Q: A phenylalanine sits on a strand of the target, between a proline and a glutamate, and a nanobody is modelled against that patch. The target is a bacterial pyridine nucleotide-disulphide oxidoreductase dimerisation domain-containing protein, possibly just one domain of it.

Target sequence: MKNIFKKKTKDVTITPVFVYTAATEGNSAVNNAFSLSKQSMDYASLPWVVFTDPQIAGAGIDEIEAEKKGIPFEVSKLDLVHVPRALAAQDTRGFIKLIRNTETDKLIGARVVAPEGGELIQQLSMAIKFGITVKDLAESFYPYLTLGESVKLAAITFGKDVSKLSCCAS

Starting nanobody: QWQLVESGGGLVQAGGSLRLSCTASGFTISDYSVGWYRQTAGNEREWVAFINRQDRKNYADSVKGRFTISRDNAKNTVYLQMNSLKPEDTAVYYCATLRGYYGYERSWGQGTPVTVSS

Computed backbone of the complex, before any changes:
Amino acid sequence: MKNIFKKKTKDVTITPVFVYTAATEGNSAVNNAFSLSKQSMDYASLPWVVFTDPQIAGAGIDEIEAEKKGIPFEVSKLDLVHVPRALAAQDTRGFIKLIRNTETDKLIGARVVAPEGGELIQQLSMAIKFGITVKDLAESFYPYLTLGESVKLAAITFGKDVSKLSCCAS
Amino acid sequence: QWQLVESGGGLVQAGGSLRLSCTASGFTISDYSVGWYRQTAGNEREWVAFINRQDRKNYADSVKGRFTISRDNAKNTVYLQMNSLKPEDTAVYYCATLRGYYGYERSWGQGTPVTVSS
Repeated sequence: MKNIFKKKTKDVTITPVFVYTAATEGNSAVNNAFSLSKQSMDYASLPWVVFTDPQIAGAGIDEIEAEKKGIPFEVSKLDLVHVPRALAAQDTRGFIKLIRNTETDKLIGARVVAPEGGELIQQLSMAIKFGITVKDLAESFYPYLTLGESVKLAAITFGKDVSKLSCCAS
Repeated sequence: QWQLVESGGGLVQAGGSLRLSCTASGFTISDYSVGWYRQTAGNEREWVAFINRQDRKNYADSVKGRFTISRDNAKNTVYLQMNSLKPEDTAVYYCATLRGYYGYERSWGQGTPVTVSS
């Protein structure tokens, strides 16, 4: 399967997923050359992007995969109409969707439809890779008036109805 | 005052069925995700089944296909239908809601014991 897509990746317009997979596999081979233990390949956090307008990006599993795997999960879906940067840019098309394991509070998946969504997904990919909790995301610092603030807003809406959010304006 | 009360536990023969209830008072249970857990003596509570606020349902592998979680909003109650019961299902069963500012903290009921005899 990967070998077929690797050939297509070299010769045609490609999705970034196959490029990232090849680079990650190369790093594991180097580690194995210098140690007798094989480093585990970590596909669970692999980010991907489709370069549409707005971009579509993701990392980790979605709610269909979580249900299939028997993982207790919750979804937070925040439409960009609720994100101050999107309002300021006058481009509120899309959403950020976070999926958490409710037993561990860990972020296990994310889906983004947004302008420059591929840039936004990178932090979420890292959060999944390192077992960052939704509480950690909610309590982290984010630059004001960036799409990155949507991560915080989506994290806090796991416990709340999005339509009932009190805006951070005072 | 916010309370969860489990009921419906009891003694049942292997292969039998029980329906557990988790009734909320002081709040609307459908505003929260609800999980069923079970605990045997000397062990930690084990997750069994979960229903989130969007009615998506998940089950631990040990009960999948035998247990069904459901919600009746008119009665402010979440159910666990337990079929094809095994002696290994013997435990005290608890329900819990996910609450708190980030929706991570659990509010627990008092539990309802279930005994499955062989």

How should I read the comparisons?

A: All structures and outcomes here are computed, with no measured affinity behind them. Each variant is made from and compared with the parent, meaning the best design so far. Numbering runs sequentially along each chain, without an antibody scheme, and every swap is in the binder.

Q: How does the variant with R53Y and Y102I bind compared with the starting design?

A: It is predicted to bind more weakly, so the start remains the parent. In CDR2, R53 hydrogen-bonds to the backbone of target F158. In CDR3, Y102 rests against target A138, E139 and I156, while its backbone bonds to target R100. The variant has no reliable pose. Losing either the arginine's bond or the tyrosine's broad ring could be responsible.

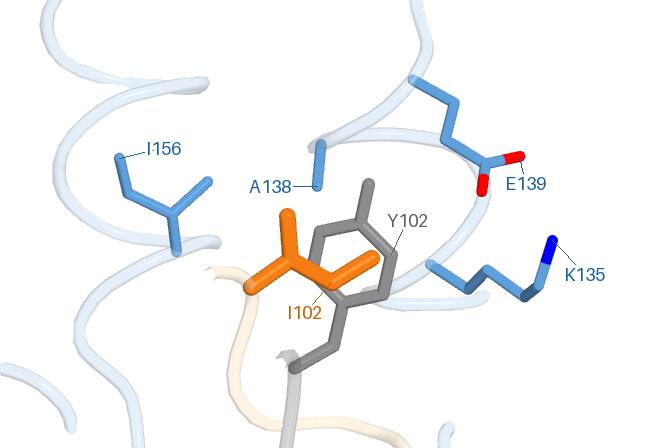
Y102I is shown with the old side chain in gray, the new one in orange, and target K135, A138, E139 and I156 in blue. Only one of the repeated predictions is pictured each time, with dashes for its possible hydrogen bonds; the text goes by what most predictions agree on, which may be fewer bonds.

Q: Is R56W likely to gain or lose affinity?

A: It is predicted to gain, and it becomes the parent. R56 in CDR2 forms a salt bridge with target E67 and touches F73, the phenylalanine you mention. Tryptophan gives up the charge pairing but lies against both residues and also reaches target E63 and I64. Covering more of this helix with a large ring seems to outweigh the salt bridge.

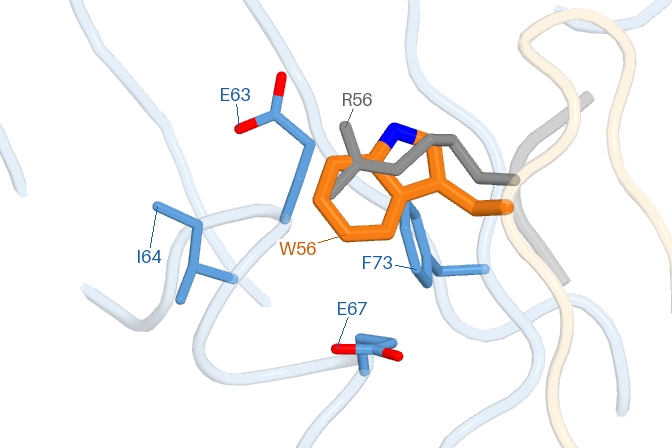
R56W is shown with target E63, I64, E67 and F73.

Q: Where does F50W stand relative to the new parent?

A: Far behind in predicted binding. F50 in CDR2 sits against target P72, E74 and T102, bridging two stretches of the chain. With tryptophan there, the nanobody cannot be placed with confidence. The space probably fits a single ring and is crowded by a double one.

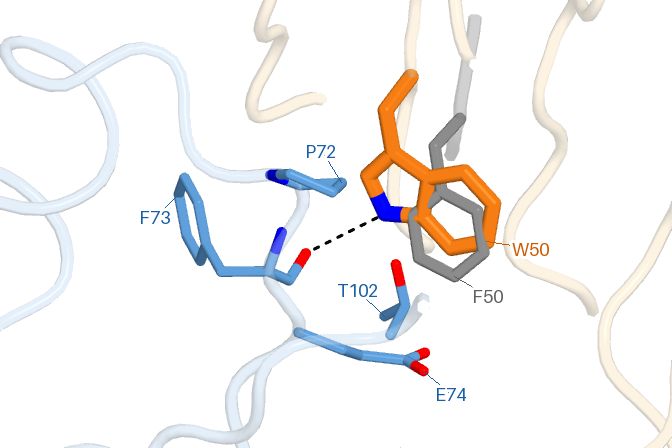
F50W appears among target P72, F73, E74 and T102.

Q: True or false: R53K with R99N would favor binding.

A: False; the pair is expected to disfavor it strongly. In this parent, R53 only grazes target E74, V75 and T157 through G159, and R99 in CDR3 has no consistent partner. No dependable pose emerges, and such light contacts don't explain so large a loss.

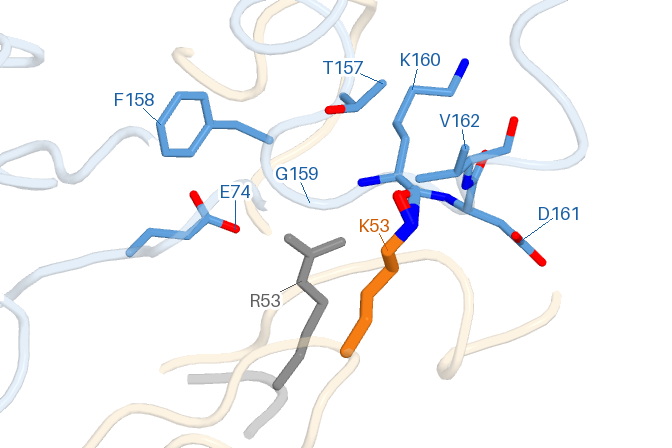
R53K is drawn with target E74 and the stretch from T157 to V162.

Q: N58Y: keep or toss?

A: Toss; modelled binding worsens sharply. N58 in CDR2 nestles against target G70, I71, P72 and F73 and hydrogen-bonds to the I71 backbone. The variant's placement is uncertain, but a tyrosine ring is plausibly too bulky for a spot so near the target's main chain.

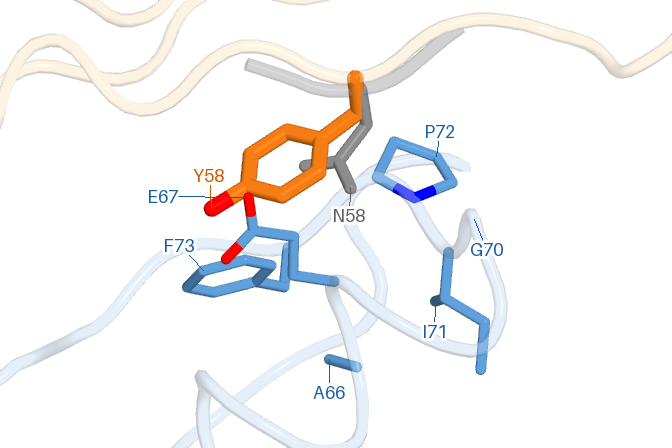
N58Y is shown beside target E67 and G70 through F73.

Q: What do N52I and Y59T together do to binding?

A: They impair it severely in the prediction. N52 in CDR2 hydrogen-bonds to the backbone of target F73, whereas Y59 just brushes target G70. The variant finds no convincing pose. Isoleucine's side chain cannot make that bond, which suggests a cause, though the two swaps aren't separated.

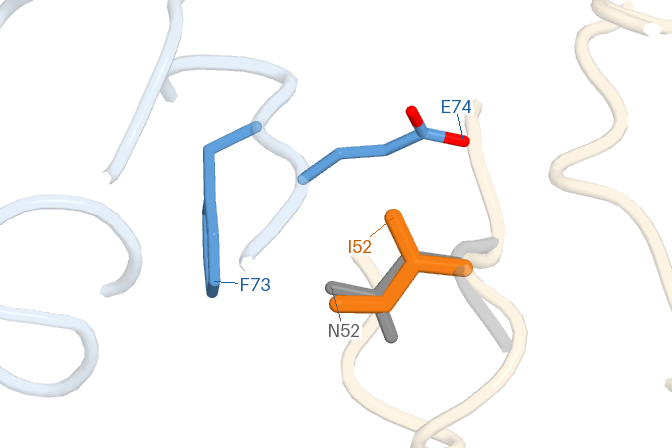
N52I, laid onto the parent's pose, appears with target F73 and E74.

Q: How does the N58H variant bind compared with the parent?

A: Much more weakly, by prediction, and without a trustworthy pose. Histidine can donate a hydrogen bond, as asparagine does to target I71, so polarity alone seems insufficient. Its ring may simply not fit against the target's G70 to F73 segment.

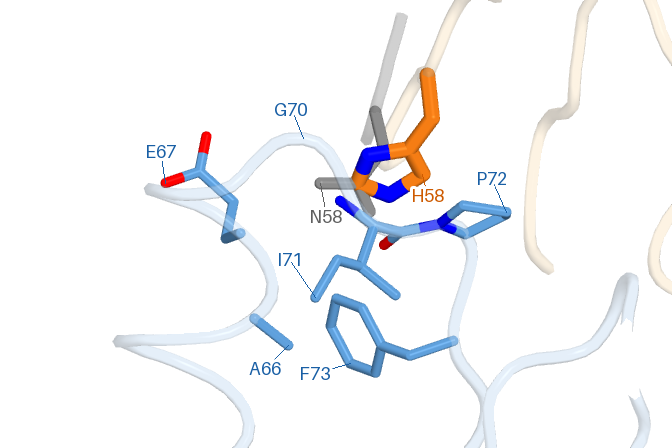
N58H is drawn with target A66, E67 and G70 through F73.

Q: Is S33K with R99W likely to gain or lose affinity?

A: It is expected to lose a great deal. S33 in CDR1 touches and hydrogen-bonds to target E74, while R99 holds no lasting contact. The variant's binding geometry is unresolved. Lysine might seem a natural partner for glutamate, but it may be too long for a gap that serine fills. The added tryptophan could also contribute.

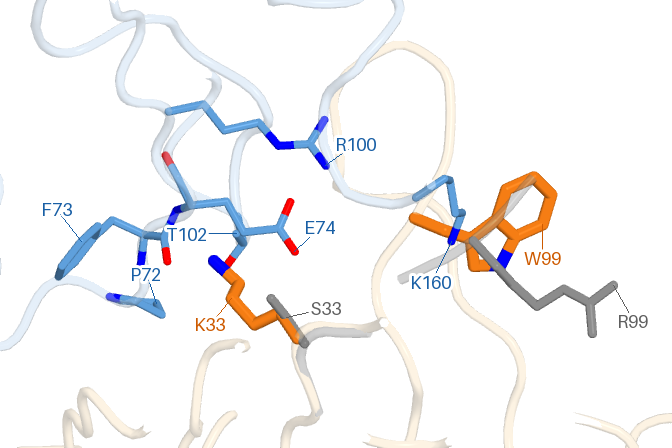
S33K and R99W are overlaid on the parent's pose with target E74, R100, T102 and K160.

Q: Where does the variant with Y101I and Y104D stand?

A: Ahead in predicted binding, so both CDR3 swaps join R56W in the parent. Y101 has no stable contact in the R56W design, and isoleucine only skims target I156. Y104 leans on target K135, whereas aspartate ends up near target D105, a like charge that would normally repel it. These contacts don't account for the gain, and neither swap can take the credit alone.

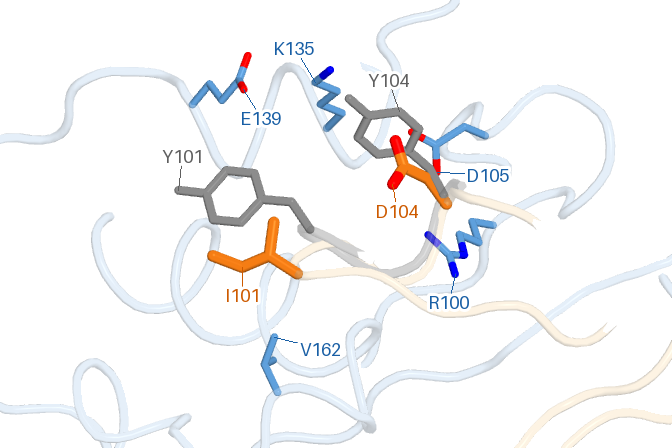
Y101I and Y104D are shown with target R100, D105, K135, E139 and V162.

Q: True or false: G103R would favor binding.

A: False; computed binding falls steeply. The backbone of binder G103 hydrogen-bonds to target R100, and the variant has no credible pose. Glycine allows close approaches and unusual backbone angles, so a side chain here may crowd the target or reshape CDR3.

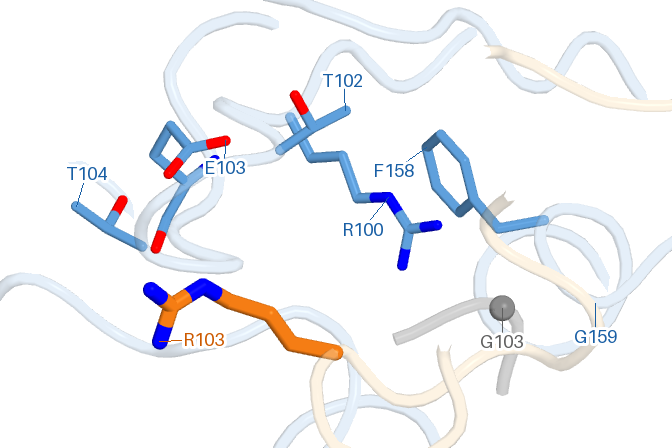
G103R, placed on the parent's pose, appears with target R100, T102, E103 and F158.

Q: G103S: keep or toss?

A: Toss; predicted binding is again far worse, with no firm placement. Serine is small and neutral, so arginine's length and charge cannot be the whole explanation. The turn that presents the binder's backbone to target R100 appears to need glycine itself.

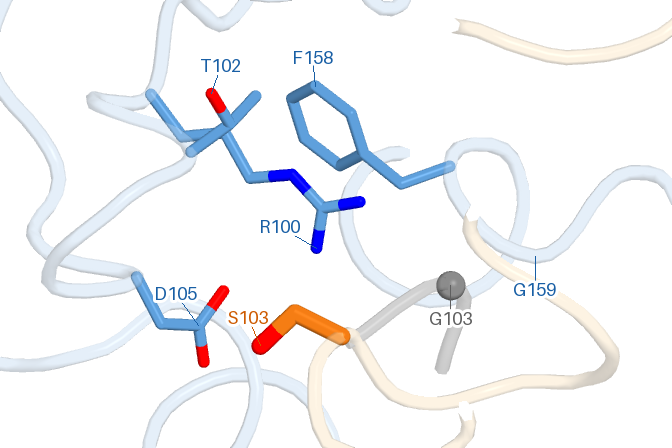
G103S is laid onto the parent's pose beside target R100, T102, D105, F158 and G159.

Q: What does L98S with I101Y do to binding?

A: It is predicted to impair it greatly, leaving the pose in doubt. L98 in CDR3 presses against target T102, while I101 hardly reaches target I156. Earlier parents tolerate tyrosine at 101, so suspicion falls on losing leucine's nonpolar bulk, although that swap isn't isolated.

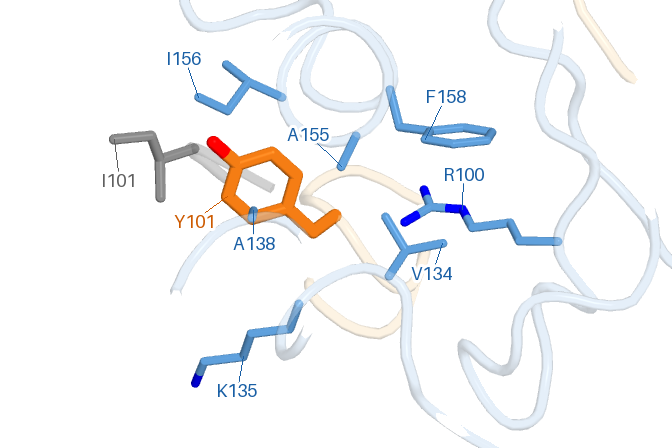
I101Y is overlaid on the parent's pose with target V134, K135, A138 and I156.

Q: How does the variant with N58L and G100R bind compared with the parent?

A: Far more weakly, as modelled. In this parent, N58 bonds to the backbones of target E67 and I71. Leucine still touches target E67, G70, I71 and F73, but loses both bonds and the contact with P72. Binder G100 has no regular partner, and its arginine replacement just grazes the target's own R100, another positive residue.

Contacts also shift elsewhere. Binder W47 leaves target E103, F50 trades target E74 for F73, and I101 settles against target I156. Binder Y102 picks up target V134 but loses its backbone bond to target R100. Either swap might be nudging the whole interface out of position.

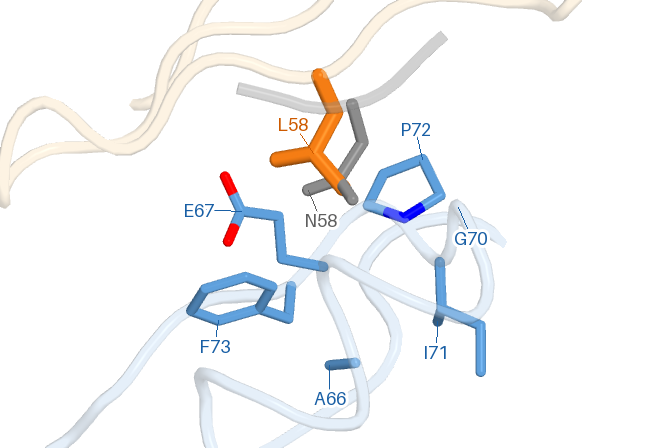
N58L appears with target E67, G70, I71, P72 and F73.

Q: Is N58T likely to gain or lose affinity?

A: A gain is predicted, and T58 is carried forward. Threonine drops asparagine's two hydrogen bonds yet fits against target E67, G70, I71, P72 and F73. Those bonds therefore look dispensable. Given how the larger replacements fare, a compact shape seems to matter more along this loop.

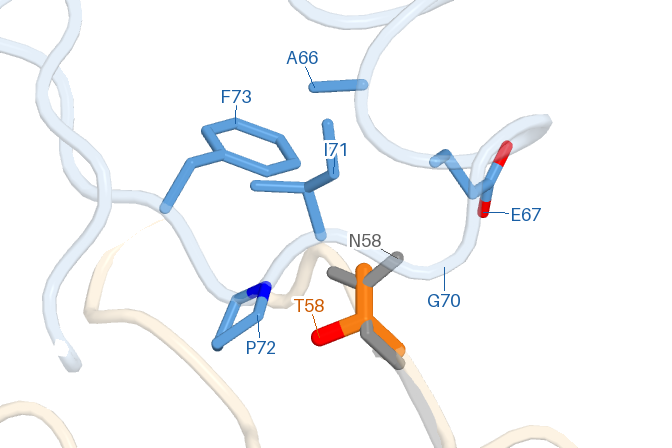
N58T is shown with target A66, E67 and G70 through F73.

Q: Where does R106K stand relative to that parent?

A: About level in predicted binding, so arginine stays. R106 in CDR3 makes a salt bridge with target E103 and a hydrogen bond to the backbone of target T102. Lysine keeps only the salt bridge, which suggests that the extra bond adds little.

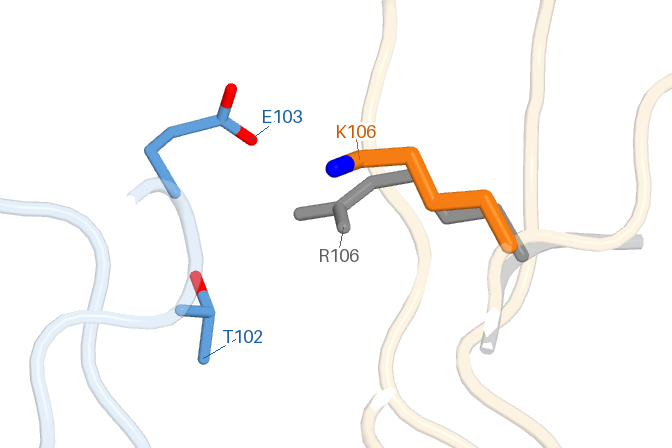
R106K is drawn beside target T102 and E103.

Q: True or false: Y102H would favor binding.

A: False; computed binding is roughly unaffected, and the parent keeps tyrosine. Histidine retains the backbone bond to target R100 and the contacts with K135 and E139. It loses target A138 and I156 but adds a hydrogen bond to E139. Meanwhile, binder R53 gains a salt bridge with target E74 and a bond to the F158 backbone. The new polar contacts may offset the lost packing.

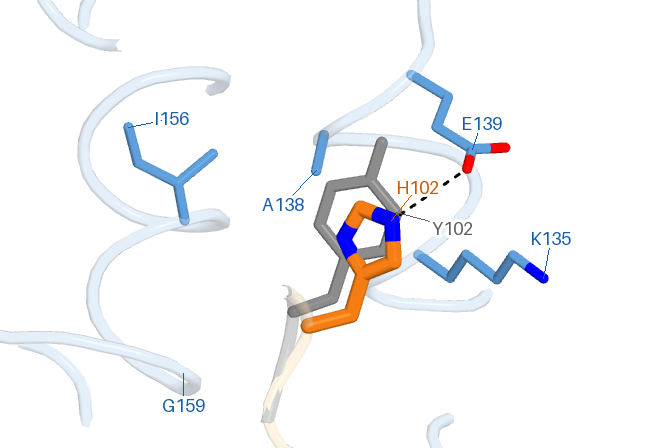
Y102H appears with target K135, A138, E139, I156 and G159.

Q: K57E with T58Q: keep or toss?

A: Toss; binding is expected to worsen greatly, and no clear pose remains. K57 in CDR2 lightly touches target E67, so glutamate could bring two negative charges together. Glutamine may also be too long for threonine's place against target G70 through F73. Either or both could be at fault.

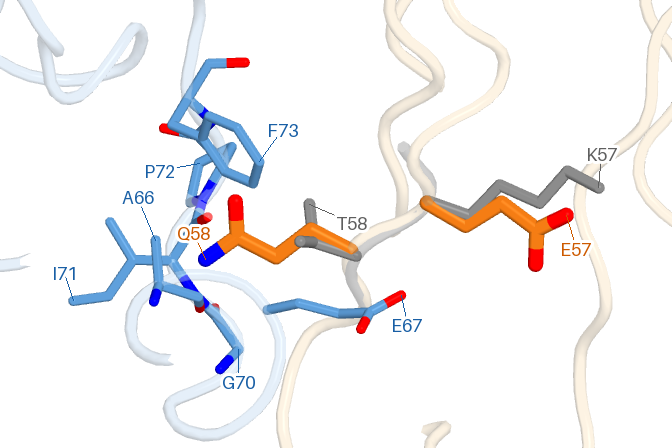
K57E and T58Q are laid onto the parent's pose with target E67 and G70 through F73.

Q: Which design comes out best overall?

A: The one carrying R56W, N58T, Y101I and Y104D. It is predicted to bind far better than the start, with a confidently modelled interface.

Its sequence is: QWQLVESGGGLVQAGGSLRLSCTASGFTISDYSVGWYRQTAGNEREWVAFINRQDWKTYADSVKGRFTISRDNAKNTVYLQMNSLKPEDTAVYYCATLRGIYGDERSWGQGTPVTVSS

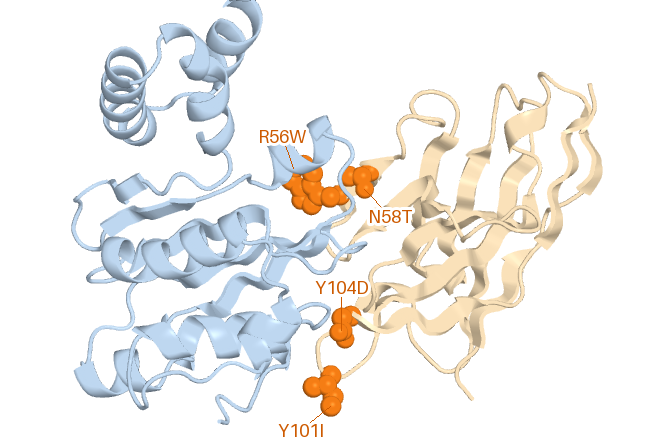
The whole final complex shows the target in pale blue, the binder in pale orange, and side chains that differ from the start as orange spheres.

Q: What does this target want from a binder?

A: Around target F73, the predictions favor closely matched sizes: a broad tryptophan at binder 56 over the helix, a compact threonine at 58 against the loop, and phenylalanine at 50. Small polar S33 and N52 bond to the target's strand, while L98 and framework W47 and Y37 meet the target's T102 and E103.

In CDR3, they favor glycine at 103, whose backbone joins that of binder 102 in holding target R100. Tyrosine or histidine serves at 102, and arginine or lysine at 106 pairs with target E103. Binder I101 and D104 are favored as a pair, for unclear reasons.

The predictions argue most directly against a larger ring at binder 50, rings at 58, and a side chain at 103. Replacing S33, N52, R53 or L98 also looks risky, though that evidence comes only from paired swaps.